User: What surface does this nanobody cover on the bacterial sulfur reduction protein DsrE?

Target: MEYPEFLLTLTAHERDSNNVTIAFTMGMKGAQKGYKTELILLSDGVHLAKKGYAETIDIGAPFKPMAELLPAFLEAGGTLKVCGNCMEHNGVKEEDLVEEAEIVSADYVVDAVMNSKRSLQLN

Starting nanobody: EVQLVESGGGVVQPGGSLRLSCAASGFTFRYWNLYWYRQAAGIERELIAAIDTKGTRYYVDSVKGRFTISRDNSENTMYLQMNSLRAEDTGLYYCARARRYDGRLQYDEKYFQSWGQGTLVTVSS

Structure prediction before any mutation:
Amino acid sequence: MEYPEFLLTLTAHERDSNNVTIAFTMGMKGAQKGYKTELILLSDGVHLAKKGYAETIDIGAPFKPMAELLPAFLEAGGTLKVCGNCMEHNGVKEEDLVEEAEIVSADYVVDAVMNSKRSLQLN
Amino acid sequence: EVQLVESGGGVVQPGGSLRLSCAASGFTFRYWNLYWYRQAAGIERELIAAIDTKGTRYYVDSVKGRFTISRDNSENTMYLQMNSLRAEDTGLYYCARARRYDGRLQYDEKYFQSWGQGTLVTVSS
Repeated sequence: MEYPEFLLTLTAHERDSNNVTIAFTMGMKGAQKGYKTELILLSDGVHLAKKGYAETIDIGAPFKPMAELLPAFLEAGGTLKVCGNCMEHNGVKEEDLVEEAEIVSADYVVDAVMNSKRSLQLN
Repeated sequence: EVQLVESGGGVVQPGGSLRLSCAASGFTFRYWNLYWYRQAAGIERELIAAIDTKGTRYYVDSVKGRFTISRDNSENTMYLQMNSLRAEDTGLYYCARARRYDGRLQYDEKYFQSWGQGTLVTVSS
């Protein structure tokens, strides 16, 4: 099973735009440094994987807007994953997601936490 | 607009060969797992082969050793090479796509995103 070296989890969406921005900033940096980096969206955070949603988040200088951070994270080789049960609970459909997103079960999330080298969890 | 278009079906004698193609458009091909299904008359369609985003292949036992699935990400096309065809291989062949699920192939059709319309393969004397 392929698990990340650096795992991020994120439960926040628009209502905590600072933590969203930090999560993707650290994820981008981790991937750019050559770590196998994965970001899993949980709870309300699943909304961030919807097409056009994350791009509305910009907390201002010195931080980059999510419109820049999300593409940069992915271009650096970061992997975006979304909890399937959390999608169902939040009314997020597979067709709503950006194409780069992968879907994961709760069993996978536990395994990823237990098998990553390090994790950073933002709420 | 997402499209999956199968081609290459036809009439062939037992023991013959056919190569099916599934041409894709309207989505980023390399992100998706791809599948071949077939449906004989009066029967539910069945999975026969799949290929994930990394090229890992799956086959049902009835086609192992006879069929080869492949993908060409530069041409946005998936293929099914069918050799040693039998009468039981007659049916309508569909391609389909699904996201990666837990880093693996998805086998539950309710999670499939798109299906083609099918290409007919008839194996008869």

Expert: It covers an acidic stretch from Glu94 to Tyr108, where a loop leads into a short strand. The binder's CDR1 meets target Glu99 and Glu100 in the loop, while CDR3 reaches the loop's backbone and pairs with the strand at Ile103. Numbering is sequential along each chain, not by an antibody scheme. All structures and effects here are predicted, and none is measured.

User: What does Y31L in CDR1 do?

Expert: The design is predicted to bind more tightly and becomes the parent sequence, the baseline for further edits. Leucine rests against target Glu99 and Glu100, as tyrosine does. A smaller aliphatic group may fit their side-chain carbons better than a ring.

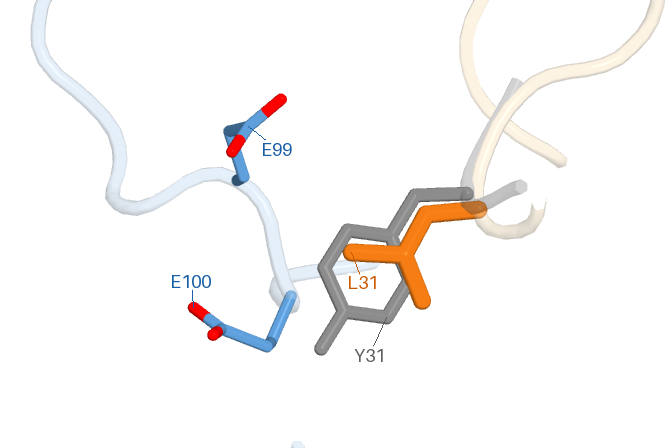
Y31L beside Glu99 and Glu100, with the old side chain gray, the new one orange and target residues blue. The close-ups each come from a single predicted structure, whose polar contacts are dashed; a bond that most other predictions lack is treated as absent in the text.

User: And L31F?

Expert: This design is predicted to bind more weakly than the parent sequence. Phenylalanine touches the same target glutamates, so the contacts don't explain the loss, though both aromatic residues trail leucine.

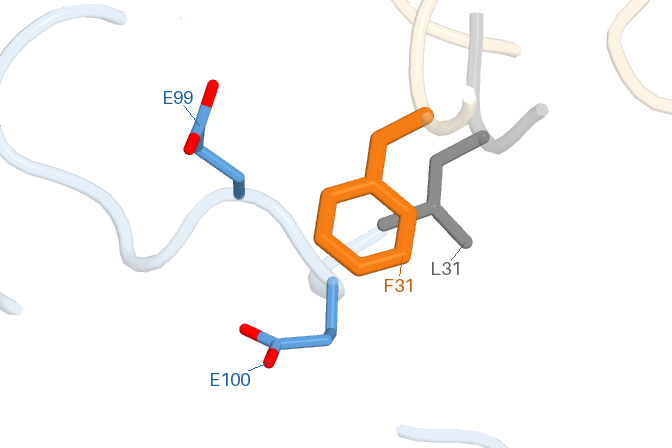
L31F with target Glu99 and Glu100.

User: What about Q113D in CDR3?

Expert: Weaker binding is predicted. Binder Gln113 hydrogen-bonds to target Glu94, whereas aspartate makes no lasting contact. It lacks the amide donor, and its charge probably repels the glutamate.

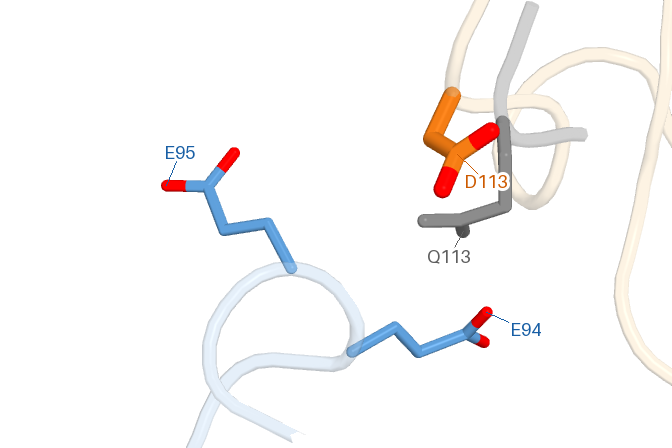
Q113D with target Glu94 and Glu95.

User: How does W32H fare?

Expert: It is predicted to bind far more weakly. Trp32 in CDR1 hydrogen-bonds to target Glu99, and with histidine the binder cannot be placed reliably. The smaller ring may lack the indole's reach and bulk.

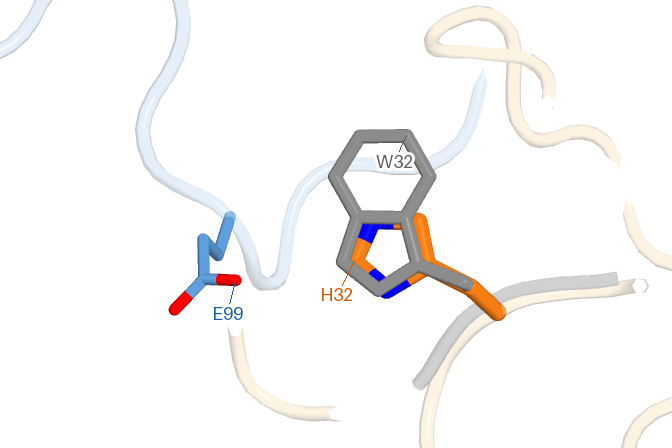
W32H laid onto the parent sequence's pose, with target Glu99.

User: What happens with L31P?

Expert: Predicted binding is much weaker. Leucine lies against target Glu99 and Glu100, but proline gives no trustworthy complex to compare. Its constrained backbone and missing amide hydrogen could distort CDR1.

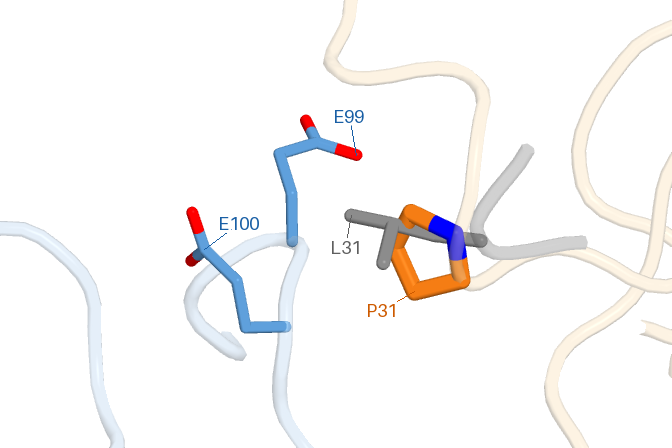
L31P with target Glu99 and Glu100.

User: And R104W in CDR3?

Expert: The design is predicted to bind far more weakly. Binder Arg104 only grazes target Met1, and the variant's placement is uncertain, so contacts offer little explanation. Losing a positive charge near an acidic surface may matter, as may a changed loop shape.

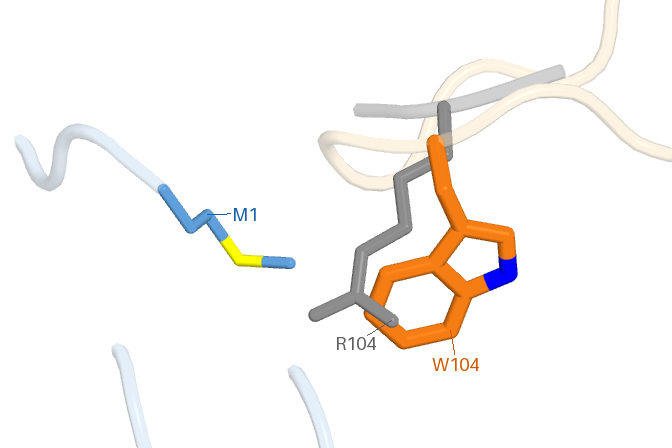
R104W overlaid on the parent sequence's pose, with target Met1.

User: What does Y101I do?

Expert: It weakens predicted binding. Both side chains at this CDR3 position lean on target Ile103. The contact survives, but isoleucine may cover the strand less well than a broad, flat ring.

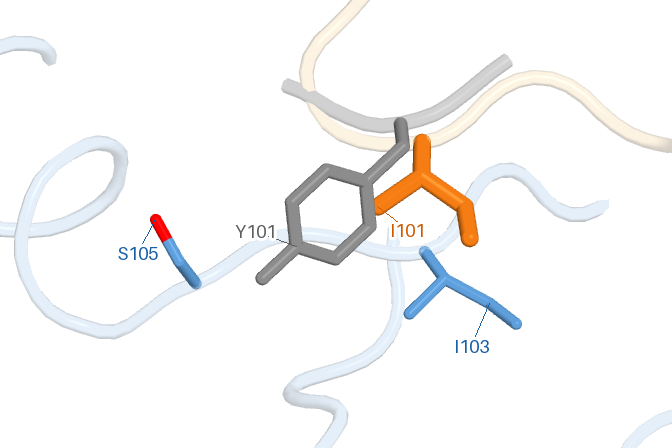
Y101I with target Ile103 and Ser105.

User: And next door, D102K?

Expert: With lysine, the nanobody is predicted to bind much more weakly. Binder Asp102 pairs backbone to backbone with target Ile103, hydrogen-bonds to the backbone and side chain of Ser105, and sits against Ser105 and Tyr108. No dependable arrangement emerges for the variant. A long, positive donor probably cannot replace a short acceptor here, however acidic the wider site.

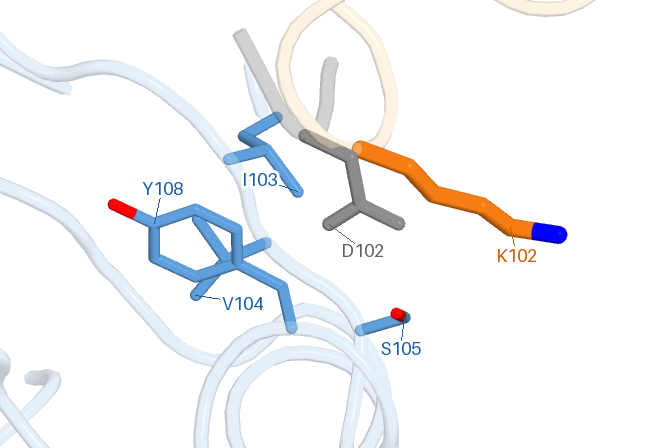
D102K laid onto the parent sequence's pose, with target Ile103, Val104, Ser105 and Tyr108.

User: How about T28Y in CDR1?

Expert: Far weaker binding is expected. Threonine hydrogen-bonds to target Glu99 through both backbone and side chain, while tyrosine instead touches target Leu74, Glu75 and Glu100.

The interface rearranges too. Binder Arg30 gains a hydrogen bond to the backbone of target Leu74, and binder Arg97 a salt bridge to Glu99. That glutamate loses binder Leu31 and merely touches Trp32, and binder Arg99 releases the backbone of target Glu94. The bulky ring seems to displace the binder, with too little gained in return.

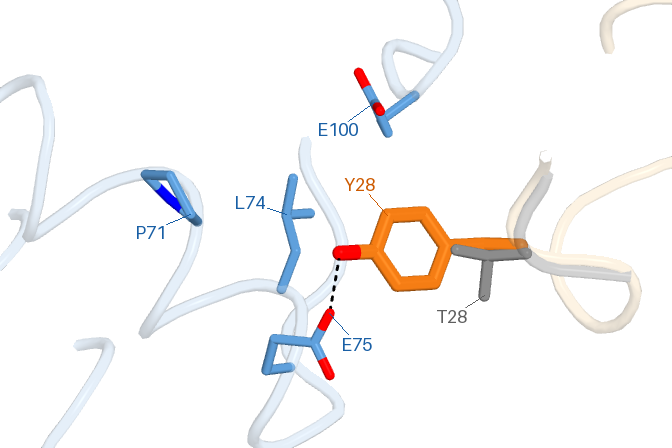
T28Y with target Pro71, Leu74, Glu75 and Glu100, the old binder laid onto the new pose.

User: What about L31N?

Expert: This one is predicted to bind more weakly. Asparagine gives up leucine's packing against target Glu99 and Glu100, and binder Thr28 and Trp32 lose their hydrogen bonds to Glu99, although binder Arg97 gains a salt bridge to it. Leucine may help hold its CDR1 neighbours in place.

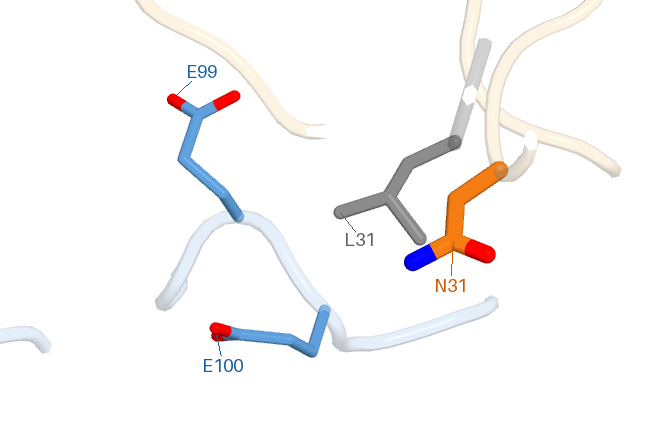
L31N with target Glu99 and Glu100.

User: What does F112I in CDR3 do?

Expert: The design is predicted to bind more tightly, so Ile112 joins Leu31 in the parent sequence. Neither the old nor the new side chain steadily touches the target, and binder Arg99 even loses a hydrogen bond to the backbone of target Leu97. The contacts don't account for the gain, which might come from the shape of CDR3.

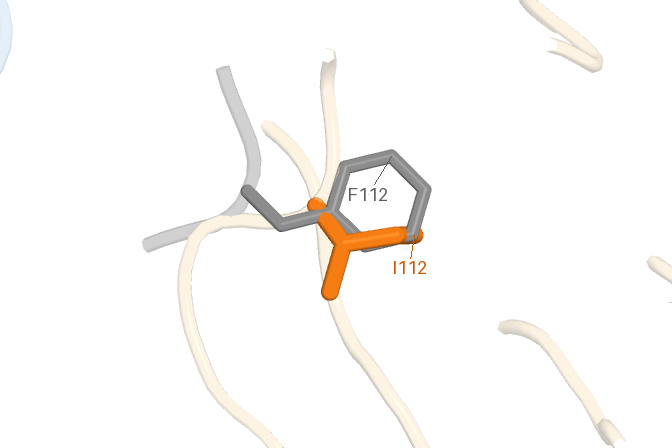
F112I, with no target residue close enough to be drawn.

User: And R99H?

Expert: Binding is predicted to be far weaker. Arg99 in CDR3 hydrogen-bonds to the target backbone at Glu94, Val98, Glu99 and Ala101, and lies along Leu97 and Ile103. Histidine only touches target Glu94, and a new hydrogen bond from the backbone of binder Gly103 to target Glu102 does not compensate. Histidine is probably too short to span the loop.

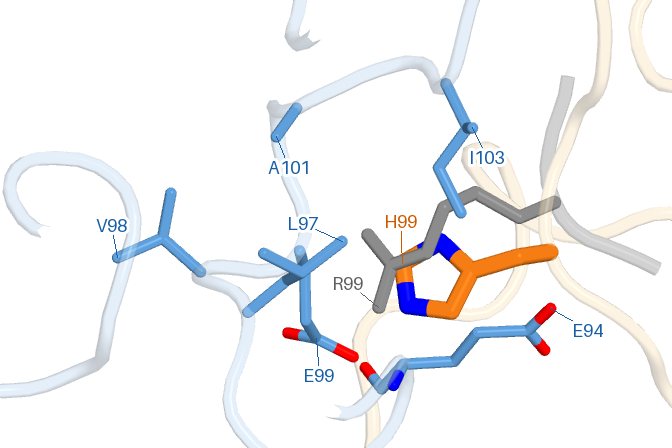
R99H with target Glu94, Leu97, Val98, Glu99, Ala101 and Ile103.

User: How does L31R fare?

Expert: It is predicted to bind more weakly. Leucine's packing against target Glu99 and Glu100 gives way to glancing contact with Leu74, Gly78 and Glu100. Binder Trp32 touches target Glu99 without its hydrogen bond, while binder Arg99 regains the backbone of target Leu97. The new arginine forms no salt bridge, suggesting that fit matters more than charge here.

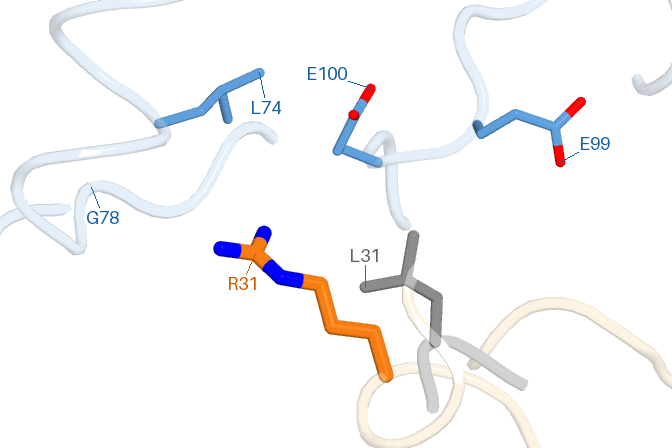
L31R with target Leu74, Gly78, Glu99 and Glu100.

User: What about R99K?

Expert: The design is predicted to bind much more weakly. Lysine keeps the packing against target Leu97 and Ile103 and the hydrogen bonds to the backbone of Val98, Glu99 and Ala101, but misses that of Glu94. Its amine presumably cannot bridge carbonyls as arginine's broad guanidinium group does.

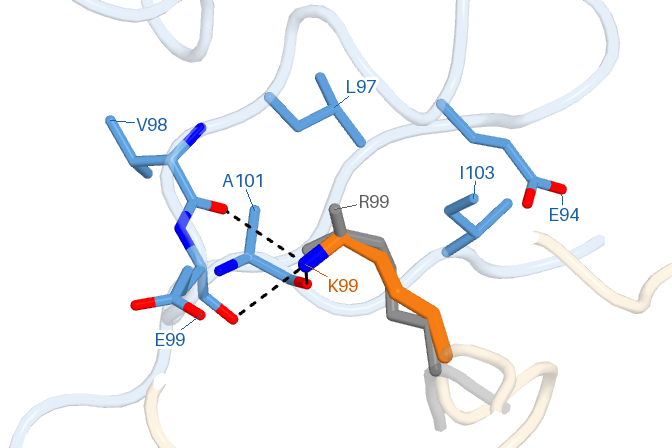
R99K with target Glu94, Leu97, Val98, Glu99, Ala101 and Ile103.

User: And Q113N?

Expert: Tighter binding is predicted, and the edit enters the parent sequence. Before the edit, binder Gln113 now only rests against target Glu94, whereas asparagine hydrogen-bonds to it. The shorter amide may present its donor more favorably, without the negative charge of aspartate.

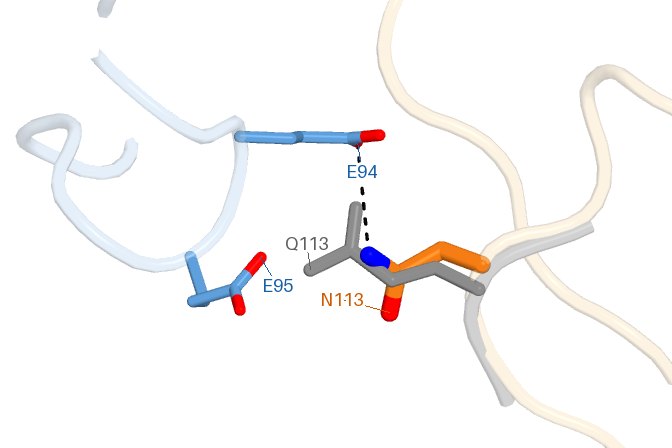
Q113N with target Glu94 and Glu95.

User: What does Y101L do?

Expert: This design is predicted to bind far more weakly. In the current parent sequence, Tyr101 covers target Ile103, Val104 and Ser105. Leucine no longer reaches Ser105, and binder Asn113 loses its hydrogen bond to target Glu94. As with isoleucine, an aliphatic group seems a poor substitute for the ring.

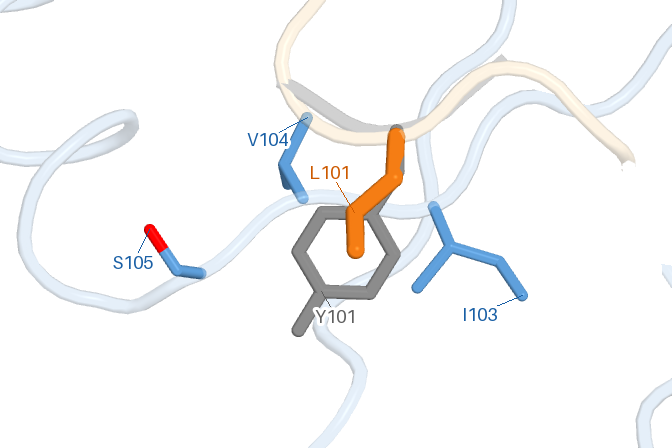
Y101L with target Ile103, Val104 and Ser105.

User: And R99K with binder Asn113 in place?

Expert: It is predicted to bind more weakly, by a smaller margin than before. Lysine keeps the packing against target Glu94, Leu97 and Ile103 and still bonds to the backbone of Glu99 and Ala101. It loses the backbone of target Glu94 and Val98, along with the salt bridge that arginine now makes to Glu94. Again, charge alone appears insufficient.

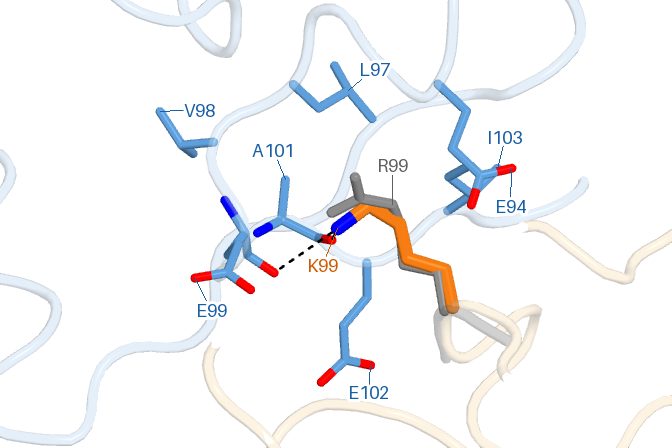
R99K with target Glu94, Leu97, Val98, Glu99, Ala101, Glu102 and Ile103.

User: Which design ranks highest overall?

Expert: The one carrying Y31L, F112I and Q113N. It is predicted to bind far more tightly than the starting nanobody, and its interface is modelled with confidence.

Final sequence: EVQLVESGGGVVQPGGSLRLSCAASGFTFRLWNLYWYRQAAGIERELIAAIDTKGTRYYVDSVKGRFTISRDNSENTMYLQMNSLRAEDTGLYYCARARRYDGRLQYDEKYINSWGQGTLVTVSS

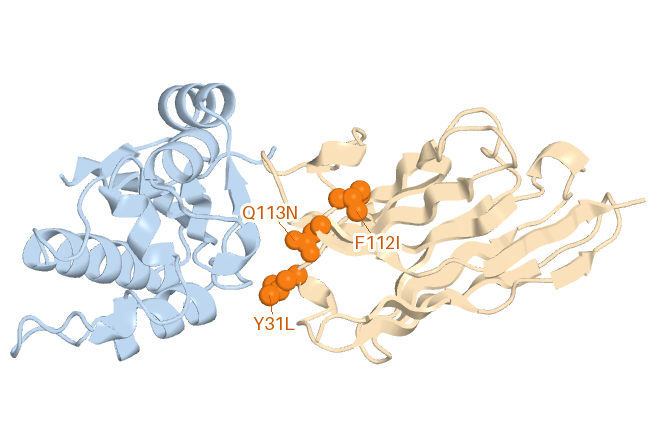
The final complex, with the target pale blue, the binder pale orange and the side chains changed by Y31L, F112I and Q113N as orange spheres.

User: So what does this target want from a binder?

Expert: The predictions favor well-placed hydrogen bonds along its acidic loop and strand. In CDR3, that means Arg99 to span the loop's backbone, Tyr101 to cover the strand and Asp102 to engage target Ser105. Binder Arg100, which no edit tests, pairs with the backbone of target Ile103 and forms a salt bridge to Glu102. A short neutral amide at binder position 113 suits target Glu94, and isoleucine is preferred to phenylalanine at 112, apparently indirectly.

In CDR1, they favor small, polar Thr28 and the indole of Trp32 bonding to target Glu99, with a medium-sized aliphatic leucine at 31. They disfavor aromatic, polar or charged replacements and proline at binder position 31, a bulky ring at 28, histidine at 32, lysine or histidine at 99, aliphatic residues at 101, tryptophan at 104 and an acid at 113. Although the surface is acidic, adding positive charge at binder position 31 or 102 weakens predicted binding.